# Mutating a minibinder against a ferritin/DPS domain-containing protein

The target is a ferritin/DPS domain-containing protein from Planctomycetia.

Target sequence: MNNTIDILNRILGIHNASLVAYIKYAEPWVAHGQEEAMALVKDAIEDQERSVKMLGERILDLGGIVQPGAFPLTFTSFHDVSLDYLLNLLLVTQQDDINVIQQCVDSLEADTRDRAIAEEILGNAQAHLETFQEIVAGEAADA

Starting binder sequence: GKVYVNSEEAVFKMVEEELGIDLSELSEENKEELEEFIEEVIELLEENPGKKVQVEIYFIPGPDPNTLKLLAFSRVIN

Backbone model:
Amino acid sequence: MNNTIDILNRILGIHNASLVAYIKYAEPWVAHGQEEAMALVKDAIEDQERSVKMLGERILDLGGIVQPGAFPLTFTSFHDVSLDYLLNLLLVTQQDDINVIQQCVDSLEADTRDRAIAEEILGNAQAHLETFQEIVAGEAADA
Amino acid sequence: GKVYVNSEEAVFKMVEEELGIDLSELSEENKEELEEFIEEVIELLEENPGKKVQVEIYFIPGPDPNTLKLLAFSRVIN
Repeated sequence: MNNTIDILNRILGIHNASLVAYIKYAEPWVAHGQEEAMALVKDAIEDQERSVKMLGERILDLGGIVQPGAFPLTFTSFHDVSLDYLLNLLLVTQQDDINVIQQCVDSLEADTRDRAIAEEILGNAQAHLETFQEIVAGEAADA
Repeated sequence: GKVYVNSEEAVFKMVEEELGIDLSELSEENKEELEEFIEEVIELLEENPGKKVQVEIYFIPGPDPNTLKLLAFSRVIN
């Protein structure tokens, strides 16, 4: 179904063009004592790369073409910022991405492999947001 | 591009001849990522003798003019 390929490509593009993915190329200033927080962010980046790989391989299995998109130009303003700045921004952008991914999941036919893949990826994105929220909450308590 | 490969030799030909990728212009990071991907494809071929592997490789603009993001995908075809 070509609609399924379009939906999977939308989820892939969100991940590929996400702020989380961008941090790999625009690493923030990491203050002393924030090394574990940055490691958790890097883990989320790796999880997203695995999700992109899973989506791309499934799109190929369906006979589609992968359409990866590109980073928004507005992300170029996030070079030379602190980890705290990016984490607070991630709370908003990750939630926005999750909302669109949820819409994509809802559009896929129930009880299909494709919906199951999308649901797993949604769950991963939600877990990453929870991680970012816990980091921010912990750093506010230490301030 | 979409490329089908059925041997280790075809994978090397795919990178230089069929995709037109100039390896000398890639960053060290992109070269390492591409090498890791090629190893994955070779493993798929070894695990699936007599079958082809479909490969798609993308170099997408990164955050600045000198940075490329590599995306690469593969699947076994009967």

All structures and effects on binding here are computed, so they are plausible guesses rather than measurements.

## Y58M

True or false: Y58M strengthens binding to the target.

Prediction: False; binding is essentially unchanged, and the starting design remains the running best.

On the binder's second strand, Tyr58 rests against target Val66 and Pro68 and hydrogen-bonds to the Val66 backbone. Methionine keeps the packing without the bond, while binder Glu29 gains a salt bridge to target Lys24. The packing may be what matters most here.

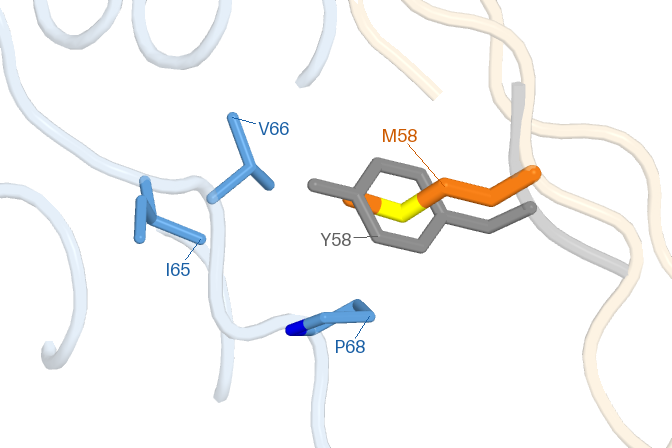
Y58M beside target Ile65, Val66 and Pro68, with the old side chain gray, the new one orange and target residues blue. Each close-up shows one of several predicted models, with close polar atoms joined by dashes; some don't hold up in repeat predictions, and the text doesn't count them.

## P63F and K69M

How do P63F and K69M alter the way the binder recognises the target?

Prediction: Recognition worsens, so neither is kept.

The binder's loop residue Pro63 touches target Tyr22 and Tyr25. Its third-strand Lys69 hydrogen-bonds to target Asn16 and lies against Tyr25 and Phe71. Methionine cannot donate those bonds, but the mutant has no reliable placement, and neither mutation can be singled out.

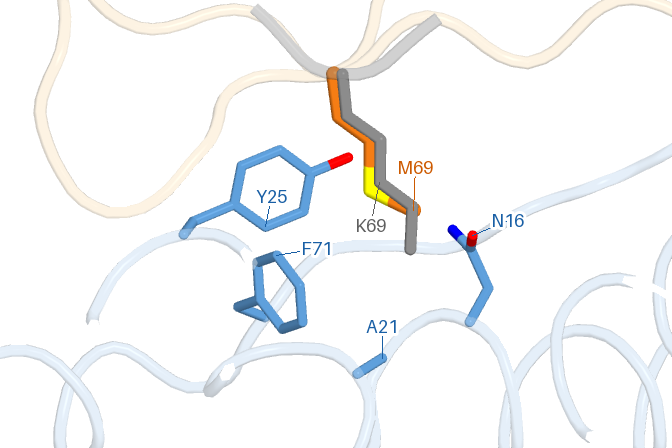
K69M near target Asn16, Ala21, Tyr25 and Phe71.

## F73N and S74K

Does the mutant with F73N and S74K hold on to the target more tightly?

Prediction: Seemingly not; its grip loosens, and both are dropped.

On the binder's third strand, Phe73 covers target Val52, Lys53, Gly56 and Val66, whereas binder Ser74 only grazes target Glu57 and Leu60. The mutant's position is uncertain, but a small, polar asparagine would probably cover the ring's patch poorly.

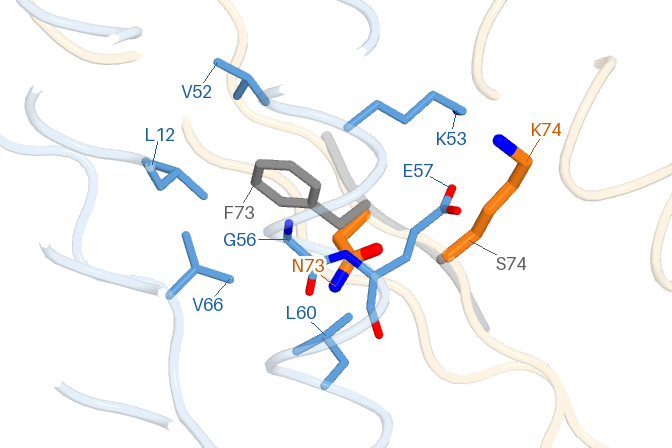
F73N and S74K, laid onto the earlier design's pose, with target Leu12, Val52, Lys53, Gly56, Glu57, Leu60 and Val66.

## E29R and E56R

True or false: E29R and E56R together strengthen binding.

Prediction: False; binding stays about the same, and the running best stands.

In the binder's second helix, Glu29 has no steady partner. Arginine there reaches target Tyr25 but approaches the like-charged Lys24, so packing and repulsion may cancel. Position 56, on the binder's second strand, touches target Leu60 with either charge.

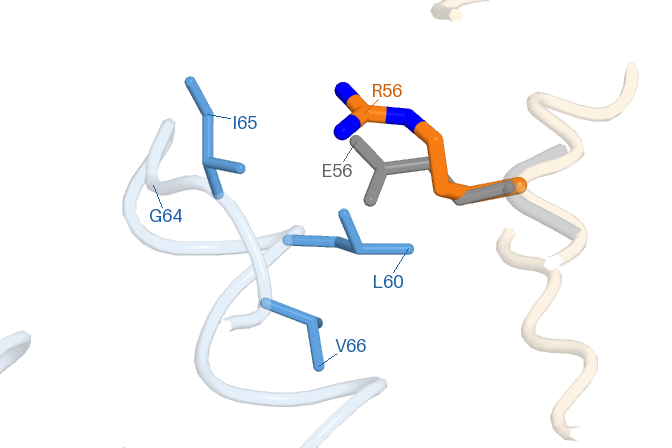
E56R near target Leu60, Gly64, Ile65 and Val66.

## V53I and E56Q

How do V53I and E56Q affect recognition of the target?

Prediction: Recognition is essentially unchanged, and the pair is set aside.

Both lie on the binder's second strand. Position 53 makes no lasting target contact before or after, and glutamine at 56 meets target Leu60 as glutamate does, again suggesting that the negative charge is dispensable.

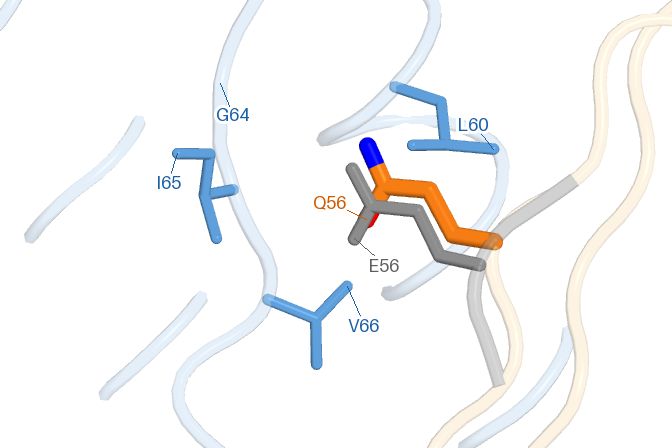
E56Q beside target Leu60, Gly64, Ile65 and Val66.

## L71F

Does the L71F mutant hold the target more tightly?

Prediction: Seemingly not; its hold weakens, so leucine stays.

Leu71, on the binder's third strand, sits against target Pro68. A larger, rigid ring may not fit that space, although the mutant cannot be placed well enough to tell.

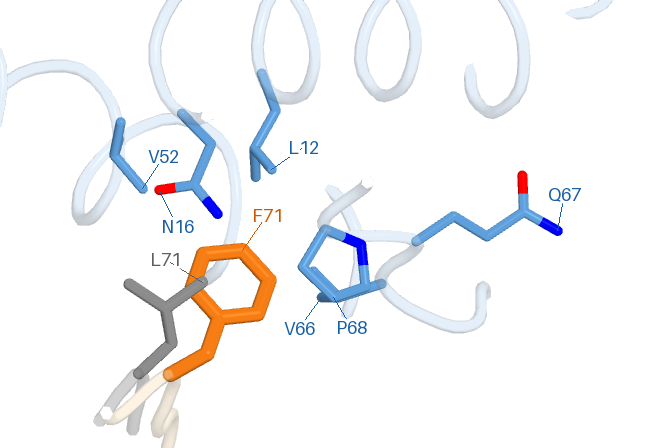
L71F among target Leu12, Asn16, Val52, Val66, Gln67 and Pro68.

## Y58I and G62M

True or false: Y58I and G62M strengthen binding to the target.

Prediction: True, binding improves, and this mutant becomes the running best.

Binder Ile58 loses tyrosine's hydrogen bond but still meets target Val66 and Pro68. In the binder's loop, Gly62 has no steady contact, whereas Met62 reaches target Tyr22, Tyr25 and Phe71. Flexible, sulfur-bearing methionine suits aromatic rings and may explain the gain, though neither mutation is tested alone.

Elsewhere, binder Glu56 gains target Val66, binder Pro63 trades target Tyr25 for Thr76, and binder Glu33 loses its salt bridge to target Lys24.

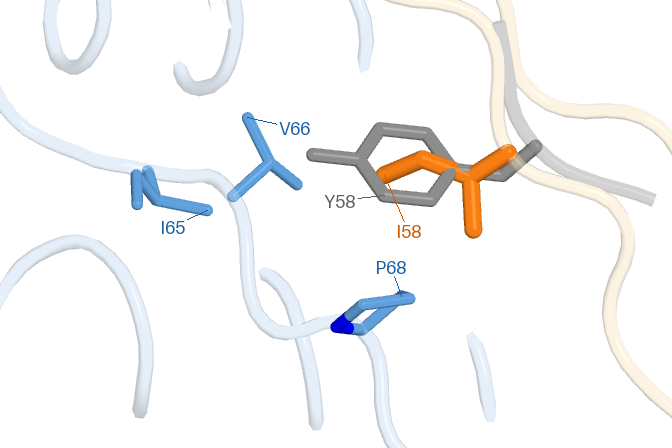
Y58I beside target Ile65, Val66 and Pro68.

## F73Y

How does F73Y alter the way the binder recognises the target?

Prediction: Recognition worsens, so phenylalanine remains.

The added hydroxyl hydrogen-bonds to the backbone of target Val52, while the ring exchanges packing against Val52 for Leu60. Binder Glu56 also loses its packing against target Val66. The new bond apparently fails to repay the cost of burying a polar group and disturbing the fit.

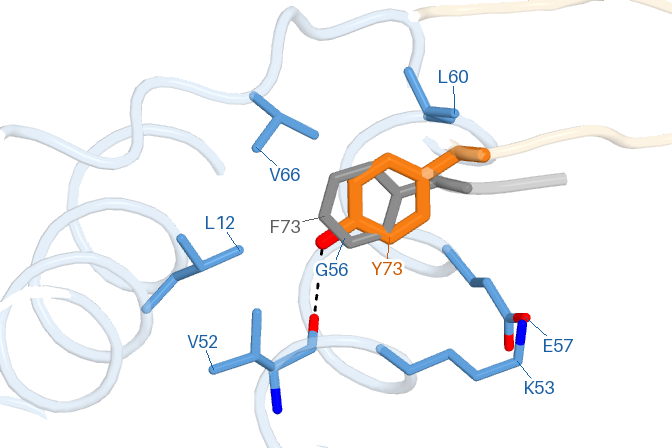
F73Y with target Leu12, Val52, Lys53, Gly56, Glu57, Leu60 and Val66.

## E56D and F73N

Does the mutant with E56D and F73N grip the target more firmly?

Prediction: Seemingly not; its grip loosens greatly, and both are rejected.

Aspartate shortens a binder side chain that touches target Leu60 and Val66, and asparagine removes the ring lying over target Gly56. No dependable arrangement emerges. Both mutants containing F73N fare worse, which suggests the ring matters, though neither isolates it.

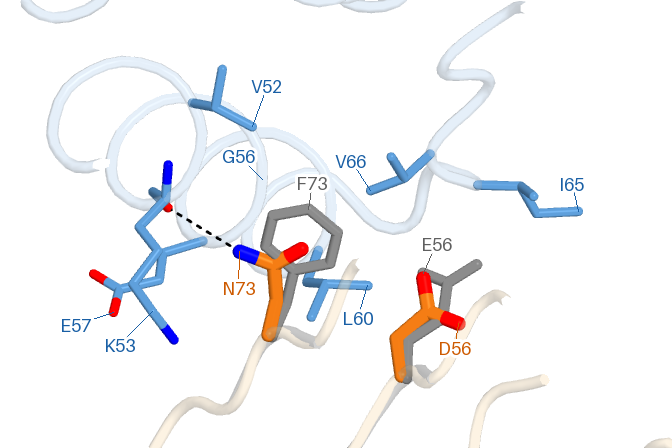
F73N and E56D near target Val52, Lys53, Gly56, Glu57, Leu60, Ile65 and Val66.

## K2P and L68Y

True or false: K2P and L68Y make binding stronger.

Prediction: True, binding improves, and both join the running best.

Near the binder's N-terminus, Lys2 brushes target Gly63 and Gly64, and proline just as lightly brushes target Ile65. Position 68, on the binder's third strand, has no steady target contact as leucine or tyrosine. The contacts do not explain this gain.

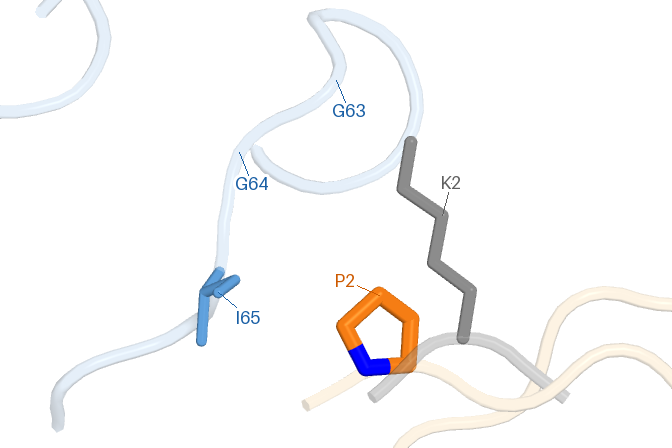
K2P near target Gly63, Gly64 and Ile65.

## I58F and I60F

How do I58F and I60F change recognition of the target?

Prediction: Recognition worsens, and both isoleucines stay.

On the binder's second strand, position 58 keeps target Val66 but loses Pro68, while position 60 keeps target Pro68 but loses Ala70. Binder Glu56 no longer packs against target Val66, although binder Glu33 regains its salt bridge to target Lys24. The paired rings may be too bulky to follow this target loop.

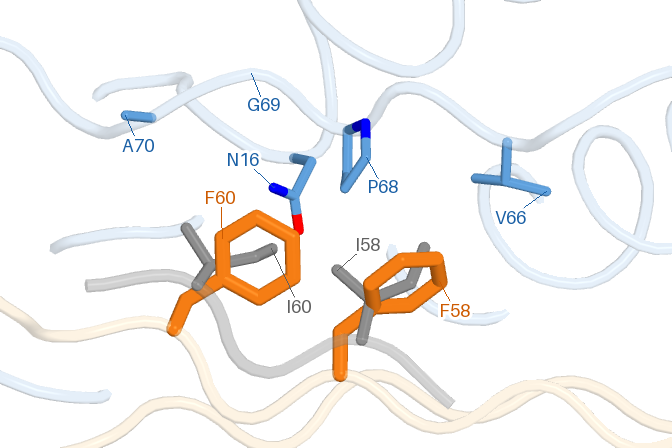
I60F and I58F with target Asn16, Val66, Pro68, Gly69 and Ala70.

## E56Q and P63F

Does the mutant with E56Q and P63F hold on more tightly?

Prediction: Seemingly yes, and it becomes the running best.

Binder Gln56 retains the hydrogen bond that glutamate by now makes to the target's Val66 backbone, and trades target Leu60 for Ile65. Binder Phe63 meets target Tyr22, Phe71, Leu73 and Thr76, as proline does. Binder Gln54 and Met62 let go of target Leu60 and Tyr22, respectively.

A broader ring may cover this largely nonpolar patch better, but the credit cannot be divided. The earlier loss with P63F may reflect K69M or the different background.

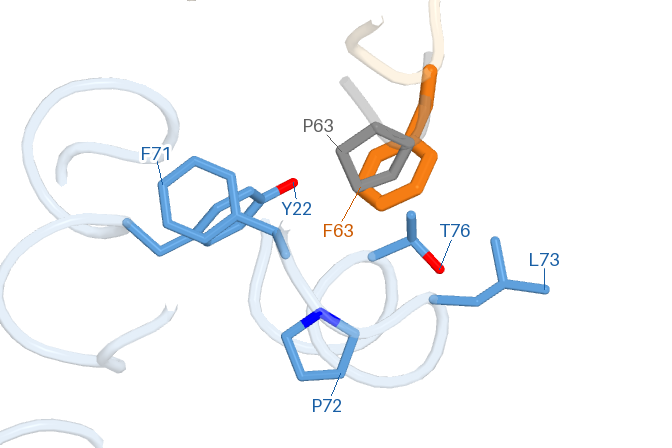
P63F among target Tyr22, Phe71, Pro72, Leu73 and Thr76.

## E28D and K69M

True or false: E28D and K69M strengthen binding to the target.

Prediction: False; binding is essentially unchanged, so the running best stands.

Binder Met69 still lies against target Tyr25 and Phe71 but gives up lysine's hydrogen bonds to Asn16. Position 28, in the binder's second helix, has no steady target contact either way.

Other shifts may offset one another: binder Pro2 and Gln54 reach target Leu60, and binder Glu33 pairs with target Lys24, while binder Gln56 and Ile60 lose target Ile65 and Ala70, respectively.

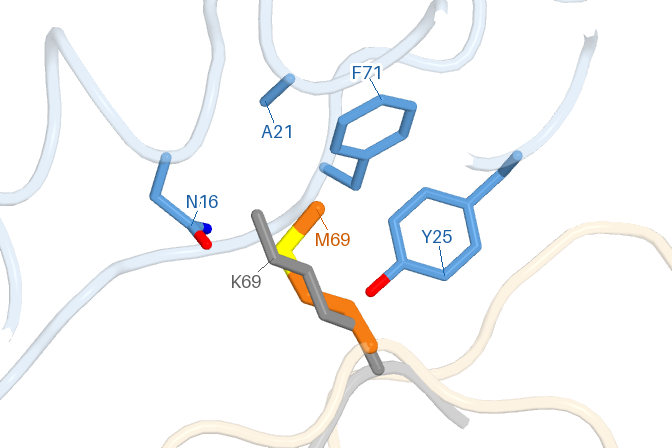
K69M beside target Asn16, Ala21, Tyr25 and Phe71.

## E28D

How does E28D alone alter recognition of the target?

Prediction: Recognition improves, and E28D is carried forward.

The shorter acid still has no steady partner on the target. Binder Pro2 gains target Leu60 and binder Gln56 loses target Ile65, which hardly explains the result. Comparison with the previous mutant suggests that K69M cancels this benefit, perhaps by removing the bonds to target Asn16.

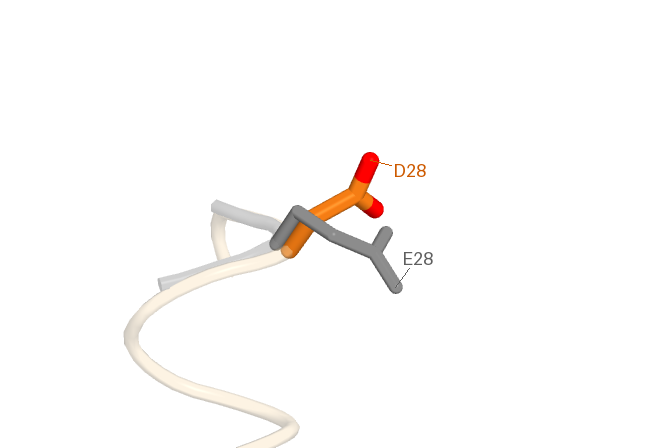
E28D, with no target residue close enough to be drawn.

## I21V and L71Q

Does the mutant with I21V and L71Q hold the target more tightly?

Prediction: Seemingly not; its grip is far weaker, and neither is kept.

Binder Leu71 now nestles against target Val52 and Pro68. Glutamine abandons that packing to hydrogen-bond with target Asn16, while binder Lys69 loses its bond to that residue's backbone and binder Pro2 leaves target Leu60. The binder's loop position 21 has no steady target contact either way, so lost nonpolar packing is the likelier cause, though I21V may contribute.

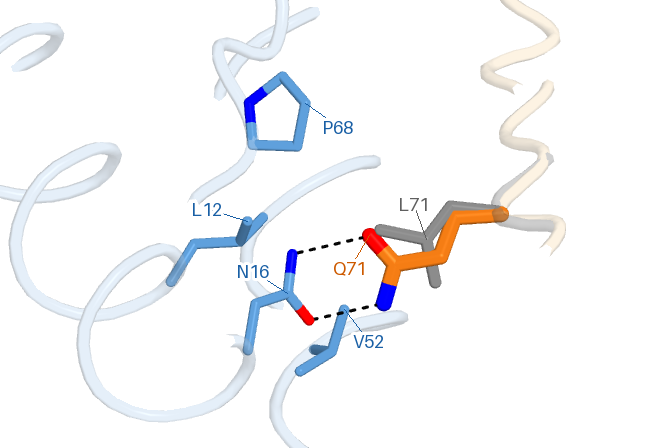
L71Q near target Leu12, Asn16, Val52 and Pro68.

## K69M and L71Q

True or false: K69M and L71Q together strengthen binding.

Prediction: False; binding gets weaker, and both are discarded.

Binder Gln71 again swaps packing for a hydrogen bond to target Asn16. Binder Met69 touches target Asn16 and Tyr25, but lacks lysine's hydrogen bonds and its contact with target Phe71. Binder Ile60 and Phe63 lose target Ala70 and Leu73, respectively. A restored salt bridge from binder Glu33 to target Lys24 apparently cannot compensate.

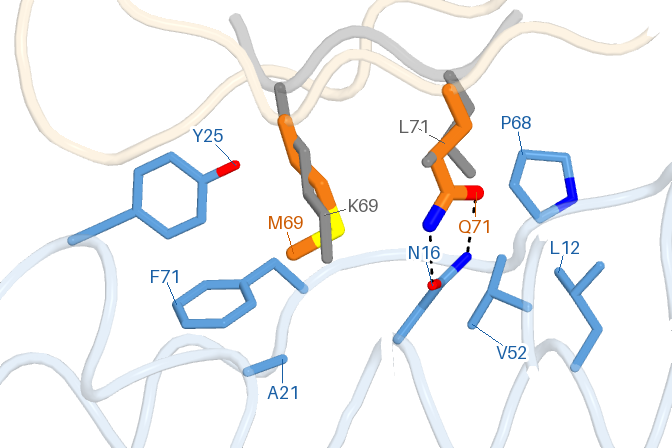
K69M and L71Q with target Leu12, Asn16, Ala21, Tyr25, Val52, Pro68 and Phe71.

## A72G

How does A72G alter the way the binder recognises the target?

Prediction: Recognition worsens sharply, so alanine stays.

Binder Ala72 has no steady target contact, and the mutant cannot be placed reliably, so contacts offer no explanation. Flexible glycine generally favors strands poorly and may unsettle the one carrying binder Leu71 and Phe73.

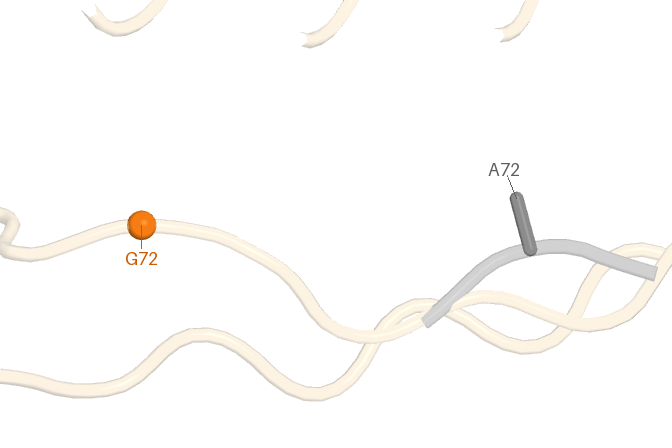
A72G, laid onto the earlier design's pose, with no target residue close enough to be drawn.

## K2P, E28D, E56Q, Y58I, G62M, P63F and L68Y together

The overall best design carries these mutations. It is predicted to bind far better than the start, with a confidently modelled interface.

Final binder sequence: GPVYVNSEEAVFKMVEEELGIDLSELSDENKEELEEFIEEVIELLEENPGKKVQVQIIFIPMFDPNTYKLLAFSRVIN

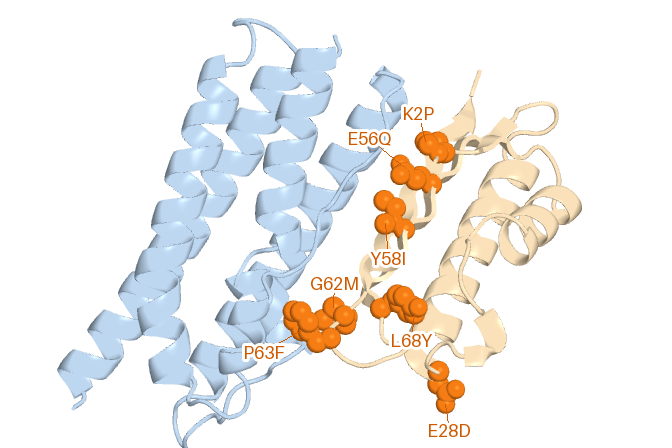
The final complex, with the target pale blue, the binder pale orange and side chains that differ from the start as orange spheres.

## What this target wants from a binder

The predictions favor well-fitted nonpolar side chains on the binder's strands: Phe73 over target Val52 and Gly56, Leu71 against target Val52 and Pro68, and isoleucines at 58 and 60 along target Val66, Pro68 and Ala70. In the binder's loop, they favor Met62 and Phe63 against the patch formed by target Tyr22, Tyr25 and Phe71.

The favored design also keeps polar links from binder Lys69 to target Asn16 and from binder Gln56 to the target's Val66 backbone. Binder Arg75, never varied, forms a salt bridge with target Asp61.

The predictions argue against polar replacements at binder positions 71 and 73 even when they add a hydrogen bond, phenylalanine at 71 or at 58 and 60 together, and glycine at 72.